The target was holo-[acyl-carrier-protein] synthase from Anaerolineae.

Target sequence: MVLGVGIDIVEIKEIADSIQNEAFLRRVFTHAELKAVERYRNKAEHLAGKFAAKEAFMKAIGAGIQQEVWFTQIEVLSDESGKPHIHASGEAEKRMKETNAAQIHVSISHAGDVAVAVVILDR

Starting nanobody, numbered sequentially along the chain: QVQLVESGGGSVQAGGSLRLSCAASGRTFTIKSMAWFRQAPGKERENVAVINWETGSTYYAESVKGRFTISRDNAKNTVYLQMNSLKPEDTAVYYCAASFPGFVGLGWEELFSYWGQGTQVTVSS

A model of the two together, with the target as the first chain:
């Protein structure tokens, strides 16, 4: 049973410009996420995908910063096959559980200069 | 590139009302949140209201909650700040700001990429 759906689209250039700011990096990305992209030449593209997934997750649970759900509580990492997964912690986790969701599905795609992510919360 | 232009500032007596407008132009499709900040003389700039452009969710600083209302008109790419029951402490330059993150909090000034020039609000006793 689908309990929530969120989608987000972000311009990769916005991420590329913003990651020049250390305060933005610390506010938005976990250490593990930043380490995971170190191997790529196009770090902004990969980080844009992760950012879109975090925004989509907040839309899916219907909660965000006003409910103390922070970007770093929504960690987006890929498994060995390259498939993205979301690991929610803190208030993000609590809010997700309040929807009675047991599983988080995420898909990330890139086209031209944008990244898009969809998040589905499932029982 | 996004340009923001504020209007509607001015002088008013305590207890009065003002409505600020902020018109956005340029690549406005990249904007997912807009906010009003203010800076009183000798003080740090503070966020007073935020609106998520996509969801319509709003957030207010405690000092203005119940008195100020942020709203938007999507057809005009314009955000408003309705300020009621104004106090002398509300005297400041008010800035409109925009950001590509939709979910931003108070004091998260670093997430706002686009800023207007500001409009003066003066509230006299």
């Amino acid at each position: 049973m689908v309990l929530g759906v969120g989608i987000d689209i972000v311009e990769i250039k916005e991420i590329a410009d913003s990651i020049q700011n250390e305060a933005f990096l610390r506010r938005v990305f976990t250490h593990a996420e930043l380490k995971a992209v170190e191997r790529y030449r196009n770090k902004a593209e990969h980080l844009a995908g992760k950012f879109a997934a975090k925004e989509a997750f907040m839309k899916a649970i219907g909660a965000g910063i006003q409910q103390e759900v922070w970007f770093t509580q929504i960690e987006v990492l890929s498994d060995e096959s390259g498939k993205p997964h979301i690991h929610a912690s803190g208030e993000a986790e609590k809010r997700m559980k309040e929807t009675n969701a047991a599983q988080i599905h995420v898909s990330i795609s890139h086209a031209g200069d944008v990244a898009v992510a969809v998040v589905i919360l499932d029982r | 590139q996004v340009q923001l232009v504020e209007s509607g500032g001015g002088s008013v007596q305590a207890g009065g009302s003002l409505r600020l407008s902020c018109a956005a132009s340029g690549r406005t499709f990249t904007i997912k949140s807009m906010a009003w900040f203010r800076q009183a003389p000798g003080k740090e700039r503070e966020n007073v209201a935020v609106i998520n452009w996509e969801t319509g969710s709003t957030y207010y600083a405690e000092s203005v909650k119940g008195r100020f209302t942020i709203s938007r008109d999507n057809a005009k790419n314009t955000v408003y700040l309705q300020m009621n029951s104004l106090k002398p402490e509300d005297t400041a330059v008010y800035y409109c700001a925009a950001s590509f993150p939709g979910f931003v909090g108070l004091g998260w000034e670093e997430l706002f990429s686009y800023w207007g020039q500001g409009t003066q609000v003066t509230v006299s006793s």

All structures and binding effects below were computed, not measured.

## Variant 1: Lys32Tyr

The grip of the Lys32Tyr variant on the target was predicted to loosen sharply. In the parent sequence, CDR1's Lys32 formed a salt bridge with target Asp8 and a hydrogen bond to the backbone of target Ile9. With tyrosine, the binder could not be placed reliably, suggesting that the positive charge mattered.

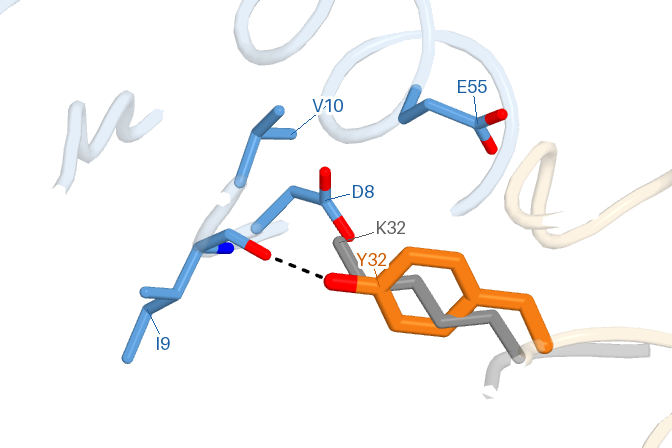
Lys32Tyr near target Asp8 and Ile9, with the old side chain gray, the new one orange and target residues blue. These views use one predicted model apiece and draw its polar contacts as dashes; the text counts only contacts that most of the models share.

## Variant 2: Phe103Ser

After Phe103Ser, predicted affinity stayed about level with the parent sequence. This CDR3 phenylalanine had rested against target Glu55, Met58, Lys59 and Gly64, with its backbone hydrogen-bonded to Glu55. Serine gave up the packing but kept that bond and added a side-chain hydrogen bond to Glu55, which may have compensated.

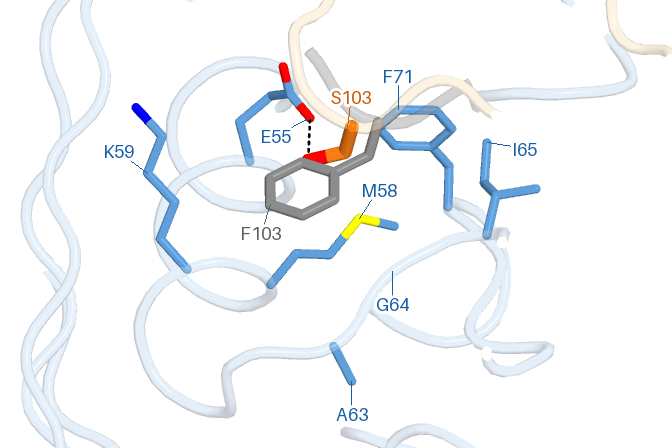
Phe103Ser beside target Glu55, Met58 and Lys59.

## Variant 3: Phe103Val

Once Phe103Val was introduced, the nanobody became a weaker binder in the model. Valine touched only target Met58, and the backbone bond to Glu55 disappeared. It apparently offered neither the ring's broad surface nor serine's polar substitute.

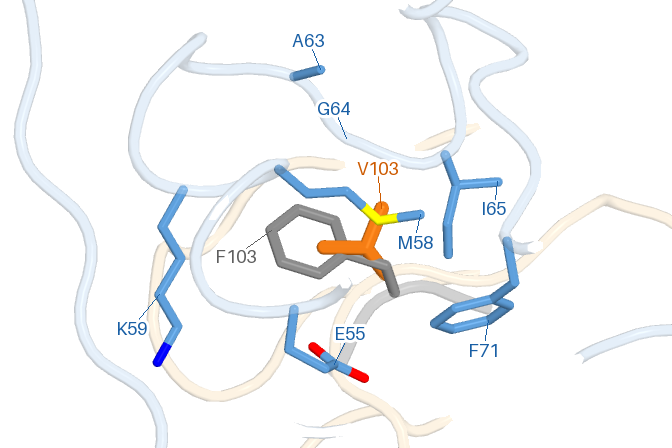
Phe103Val with target Glu55, Met58 and Lys59.

## Variant 4: Phe100Glu

Carrying Phe100Glu, the binder was expected to bind much less readily. CDR3's Phe100 had nestled among target Val10, Glu14, Ile15, Ser18, Phe24 and Phe51, and no trustworthy arrangement emerged with glutamate. Burying a negative charge in this largely hydrophobic pocket, beside Glu14, was probably costly.

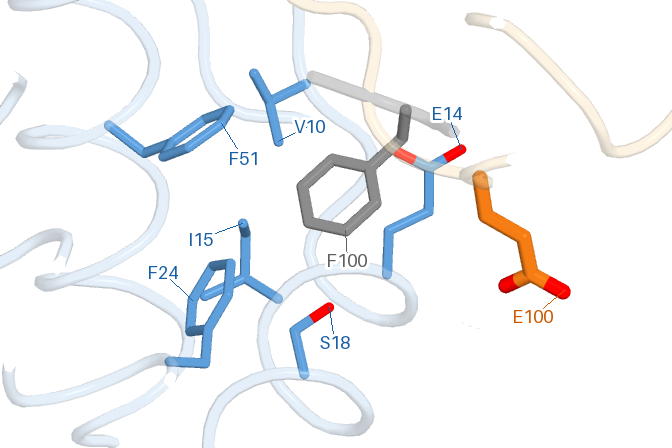
Phe100Glu among target Val10, Ile15, Phe24 and Phe51.

## Variant 5: Lys32Phe

The modelled grip of the Lys32Phe variant was far looser. Phenylalanine could reproduce neither lysine's salt bridge to target Asp8 nor its hydrogen bond to Ile9, and the binder's position was again uncertain. With or without a hydroxyl, a neutral ring seemed a poor match for this acidic spot.

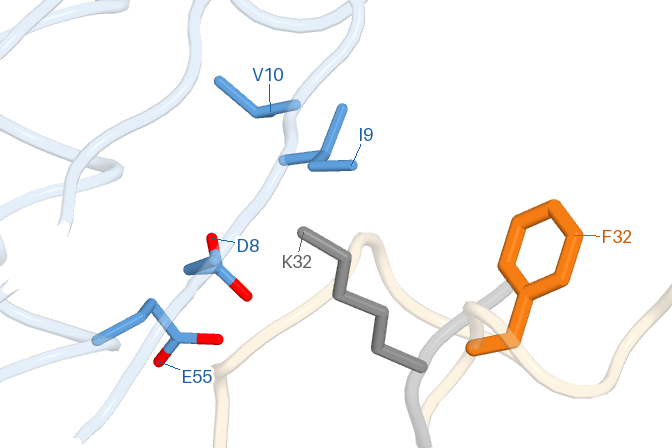
Lys32Phe laid onto the parent sequence's pose, near target Asp8 and Ile9.

## Variant 6: Pro101Glu

Pro101Glu brought a predicted loss in affinity relative to the parent sequence. The CDR3 proline had leaned on target Phe51. Glutamate kept that contact and reached target Val10 and Glu55, but its charge sat close to both Asp8 and Glu55. Repulsion likely outweighed the extra packing, and binder Phe103 also lost touch with target Gly64.

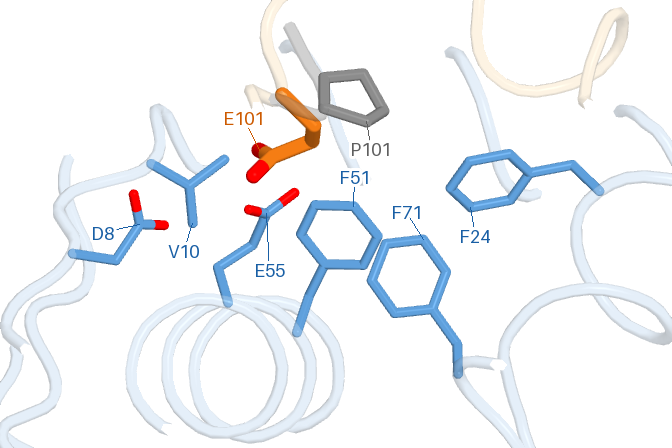
Pro101Glu near target Asp8, Phe51 and Glu55.

## Variant 7: Gly102Arg

With Gly102Arg in CDR3, the nanobody was computed to be a weaker binder. Arginine kept glycine's backbone hydrogen bond to target Glu55 and added salt bridges to Asp8 and Glu55. However, it also pressed against the positively charged target Lys59, which binder Phe103 no longer contacted. Repulsion there may have outweighed the new bridges.

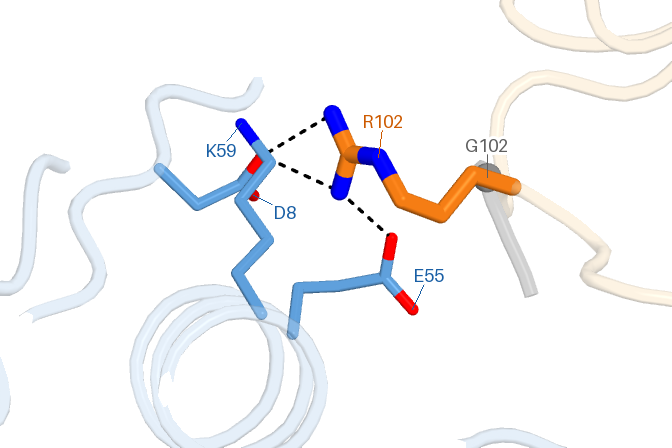
Gly102Arg with target Asp8, Glu55 and Lys59.

## Variant 8: Phe103Arg

The Phe103Arg binder was predicted to engage the target far less readily. Arginine touched target Met58 and hydrogen-bonded to the backbone of Ala63, but lost the backbone bond to Glu55 and the rest of the ring's packing. A long, charged side chain seemed ill suited to the surface around Met58 and Lys59.

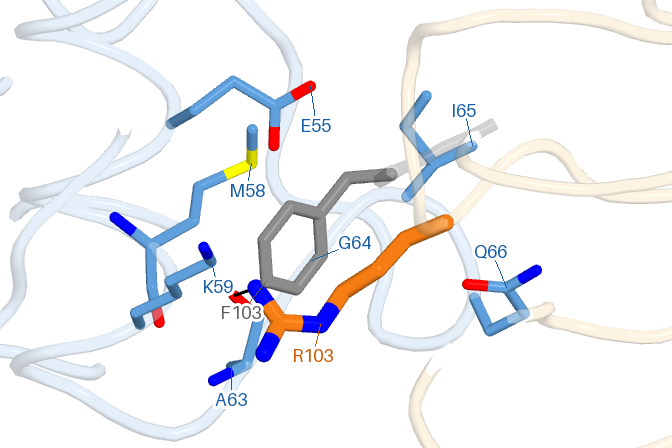
Phe103Arg near target Glu55, Met58 and Ala63.

## Variant 9: Gly102Tyr

The predicted grip of the Gly102Tyr variant neither tightened nor loosened. The backbone bond to target Glu55 survived, and the ring lay against target Lys59. Binder Glu54, in CDR2, lost both its salt bridge with Lys59 and its unfavorable closeness to target Asp8, so gains and losses may have cancelled. Bulk alone therefore seemed not to be arginine's problem here.

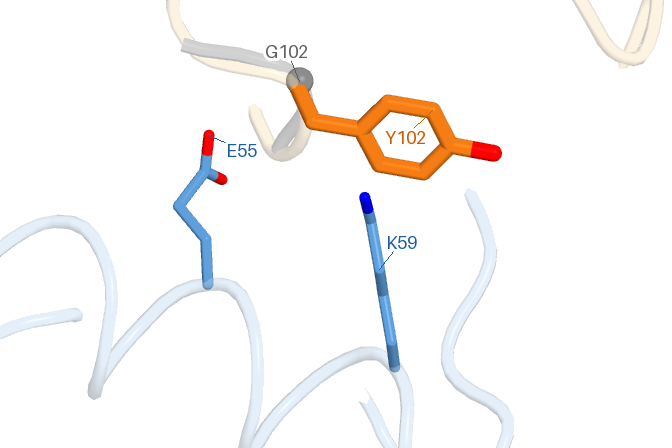
Gly102Tyr beside target Glu55 and Lys59.

## Variant 10: Leu111Arg

After Leu111Arg, computed affinity fell far below that of the parent sequence. This CDR3 leucine had packed against target Phe24, whereas arginine left the model without a dependable binding mode. A positive charge was presumably unwelcome on a hydrophobic patch bordered by the target's own Arg27.

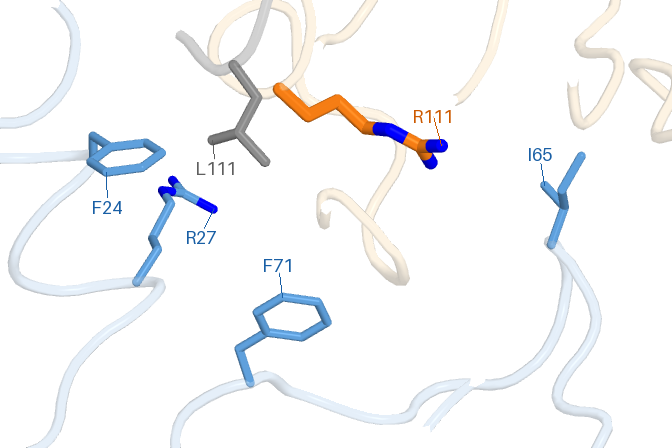
Leu111Arg near target Phe24 and Arg27.

## Variant 11: Lys32Arg

Once Lys32Arg was introduced, the nanobody became a much tighter binder in the prediction. Arginine retained lysine's bonds to target Asp8 and Ile9 and added a salt bridge to target Glu55. Its broad guanidinium group can engage several partners at once, which plausibly suited a site where neutral rings had fared badly.

The surroundings shifted too. Binder Pro101 gained contact with target Phe24 and Phe71, while binder Thr30, Phe100 and Phe103 slipped away from target Glu11, Ser18 and Gly64, respectively. Binder Glu54 also came close to the like-charged target Glu55. This variant became the parent sequence.

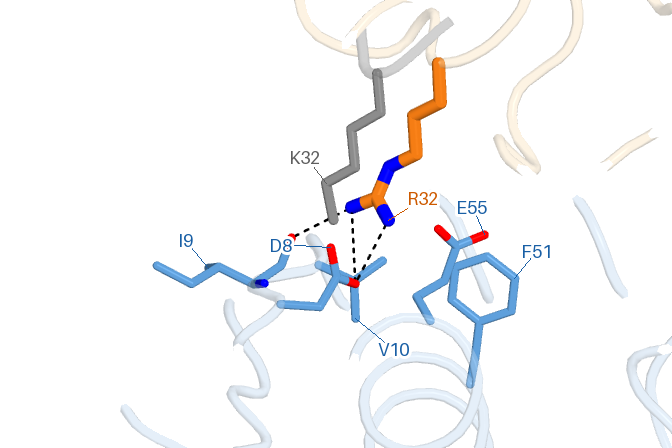
Lys32Arg with target Asp8, Ile9 and Glu55.

## Variant 12: Phe103Leu

With Phe103Leu added, the binder was expected to bind far less readily than the new parent sequence. The ring had covered target Glu55, Met58, Lys59 and Ala63, but leucine made no lasting contact. Binder Arg32 also lost its bridge to Glu55, and binder Pro101 left target Phe24. Contacts regained with target Ser18 and Glu14 apparently did not compensate. As with valine, hydrophobicity alone seemed unable to replace the flat ring.

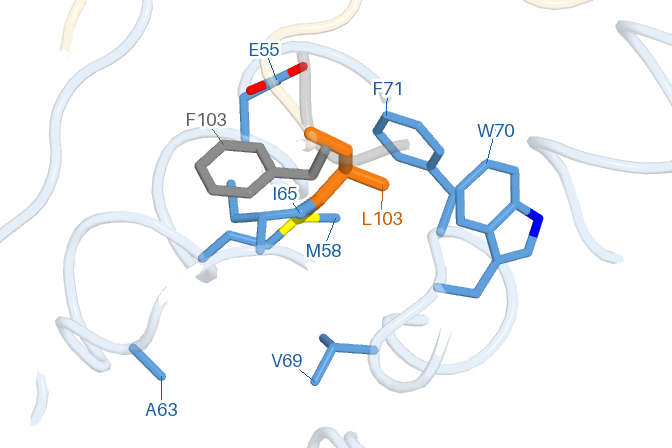
Phe103Leu near target Glu55, Met58 and Ala63.

## Variant 13: Pro101Ala

The computed grip of the Pro101Ala variant tightened. Proline had touched target Phe24, Phe51 and Phe71, while alanine touched only Phe51. However, binder Phe103 recovered its backbone bond to target Glu55, binder Phe100 regained target Ser18, and binder Glu110 reached target Phe24. Binder Glu54 moved away from Glu55, although Arg32's bridge to Glu55 and binder Gly107's backbone bond to target Arg27 were lost.

Removing the proline ring may have let CDR3 settle better, without the charge that glutamate had brought. Lys32Arg+Pro101Ala became the parent sequence.

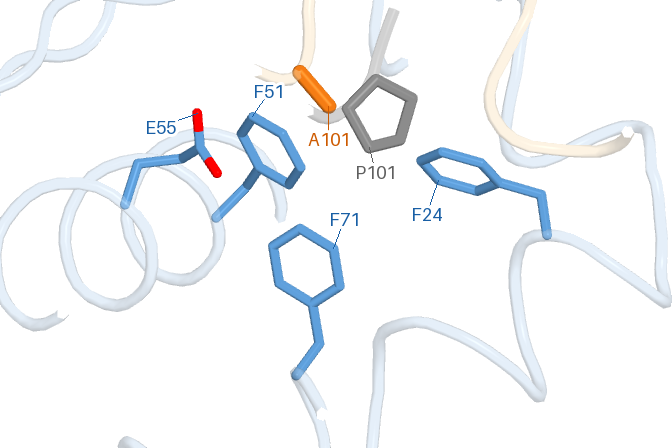
Pro101Ala with target Phe24, Phe51 and Phe71.

## Variant 14: Leu106Tyr

After Leu106Tyr, modelled affinity was on a par with the parent sequence. This CDR3 leucine had only grazed target Gln67, and tyrosine found no stable partner. Binder Val50 and Ser57 picked up contacts with target Ile65, while binder Tyr59 lost Gln67. The side chain at 106 appeared to contribute little.

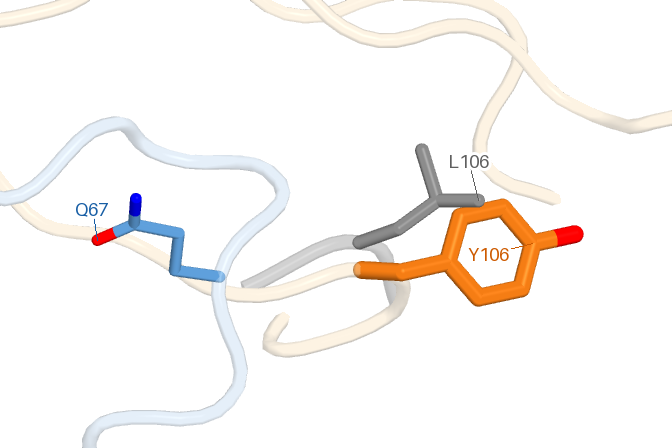
Leu106Tyr beside target Gln67.

## Variant 15: Phe100Val

Phe100Val made the nanobody a weaker binder in the prediction. Valine still met target Glu14 and Phe24 but no longer reached Val10, Ile15, Ser18 or Phe51. Binder Ala101 and Leu111 gained contact with target Phe71, and binder Thr30 with Glu14, but these probably could not offset an underfilled pocket.

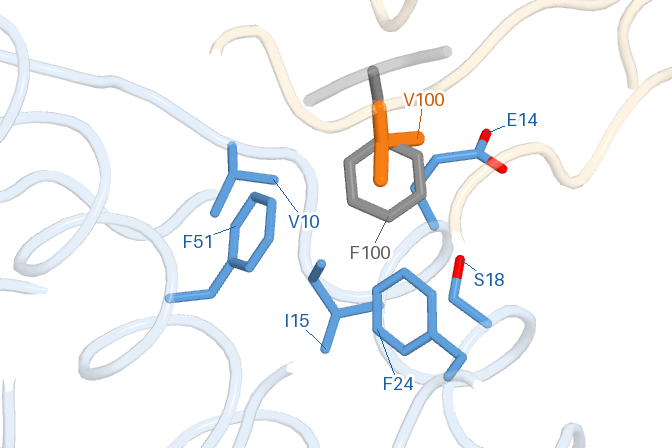
Phe100Val among target Val10, Glu14, Phe24 and Phe51.

## Variant 16: Arg27Ser

Carrying Arg27Ser in CDR1, the binder was predicted to bind about as before. Its Arg27 had formed a salt bridge with target Glu11, whereas serine made no persistent contact. Binder Gln1, Val50 and Leu106 gained contacts with target Lys13, Ile65 and Gln67, respectively. Either these compensated or the bridge was worth little, as is common for ion pairs exposed to water.

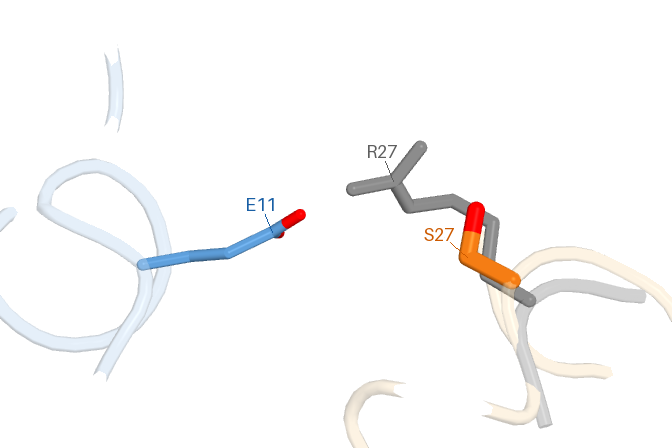
Arg27Ser next to target Glu11.

## Variant 17: Phe100Pro

The expected grip of the Phe100Pro variant loosened. Like valine, proline kept only target Glu14 and Phe24 from the ring's contacts, and neighboring residues shifted similarly. Binder Phe103 additionally lost its backbone bond to target Glu55. Again, a small nonpolar side chain seemed unable to fill the pocket, though it cost less than glutamate had.

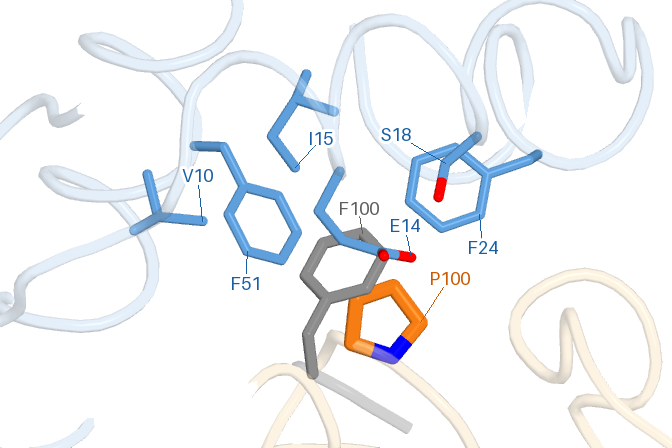
Phe100Pro among target Val10, Glu14, Phe24 and Phe51.

## The final design and what the target wanted

The best design overall was Lys32Arg+Pro101Ala, predicted to bind far better than the starting nanobody and with a confidently modelled interface.

Final sequence: QVQLVESGGGSVQAGGSLRLSCAASGRTFTIRSMAWFRQAPGKERENVAVINWETGSTYYAESVKGRFTISRDNAKNTVYLQMNSLKPEDTAVYYCAASFAGFVGLGWEELFSYWGQGTQVTVSS

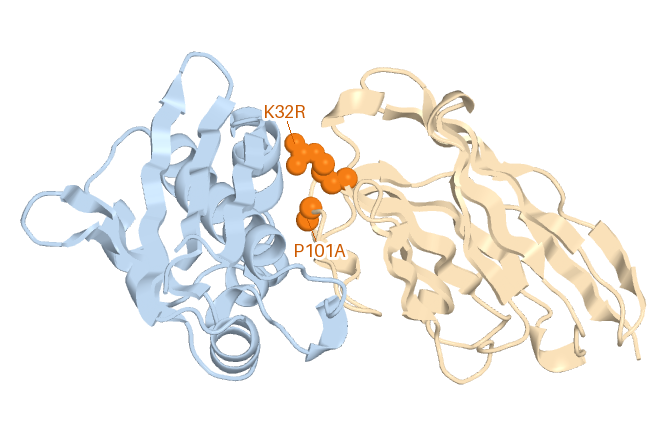
The whole final complex, with the target pale blue, the binder pale orange and the side chains at binder positions 32 and 101 as orange spheres.

The predictions favored a positive side chain at binder position 32, facing target Asp8 and the Ile9 backbone, with arginine ahead of lysine. Its extra bridge to Glu55 was absent from the final design, so that bridge may not fully explain the preference.

In CDR3, they favored a large aromatic at 100 to fill the pocket around target Val10, Ile15, Phe24 and Phe51, a small neutral residue at 101, and a hydrophobic one at 111 against target Phe24. Position 102 accepted glycine or tyrosine, both keeping the backbone bond to target Glu55. Position 103 did best with phenylalanine spread over target Glu55, Met58 and Lys59, or with serine hydrogen-bonded to Glu55, although serine was tried only in the starting sequence.

Binder Trp108 on target Trp70 and Phe71, and the salt bridges from binder Glu54 to target Lys59 and binder Glu110 to target Arg27, were also in the final interface but were never mutated. Binder positions 27 and 106 each tolerated the one substitution tried.

The predictions argued against neutral rings at 32, glutamate at 100 or 101, small residues at 100, valine or leucine at 103, and arginine at 102, 103 or 111.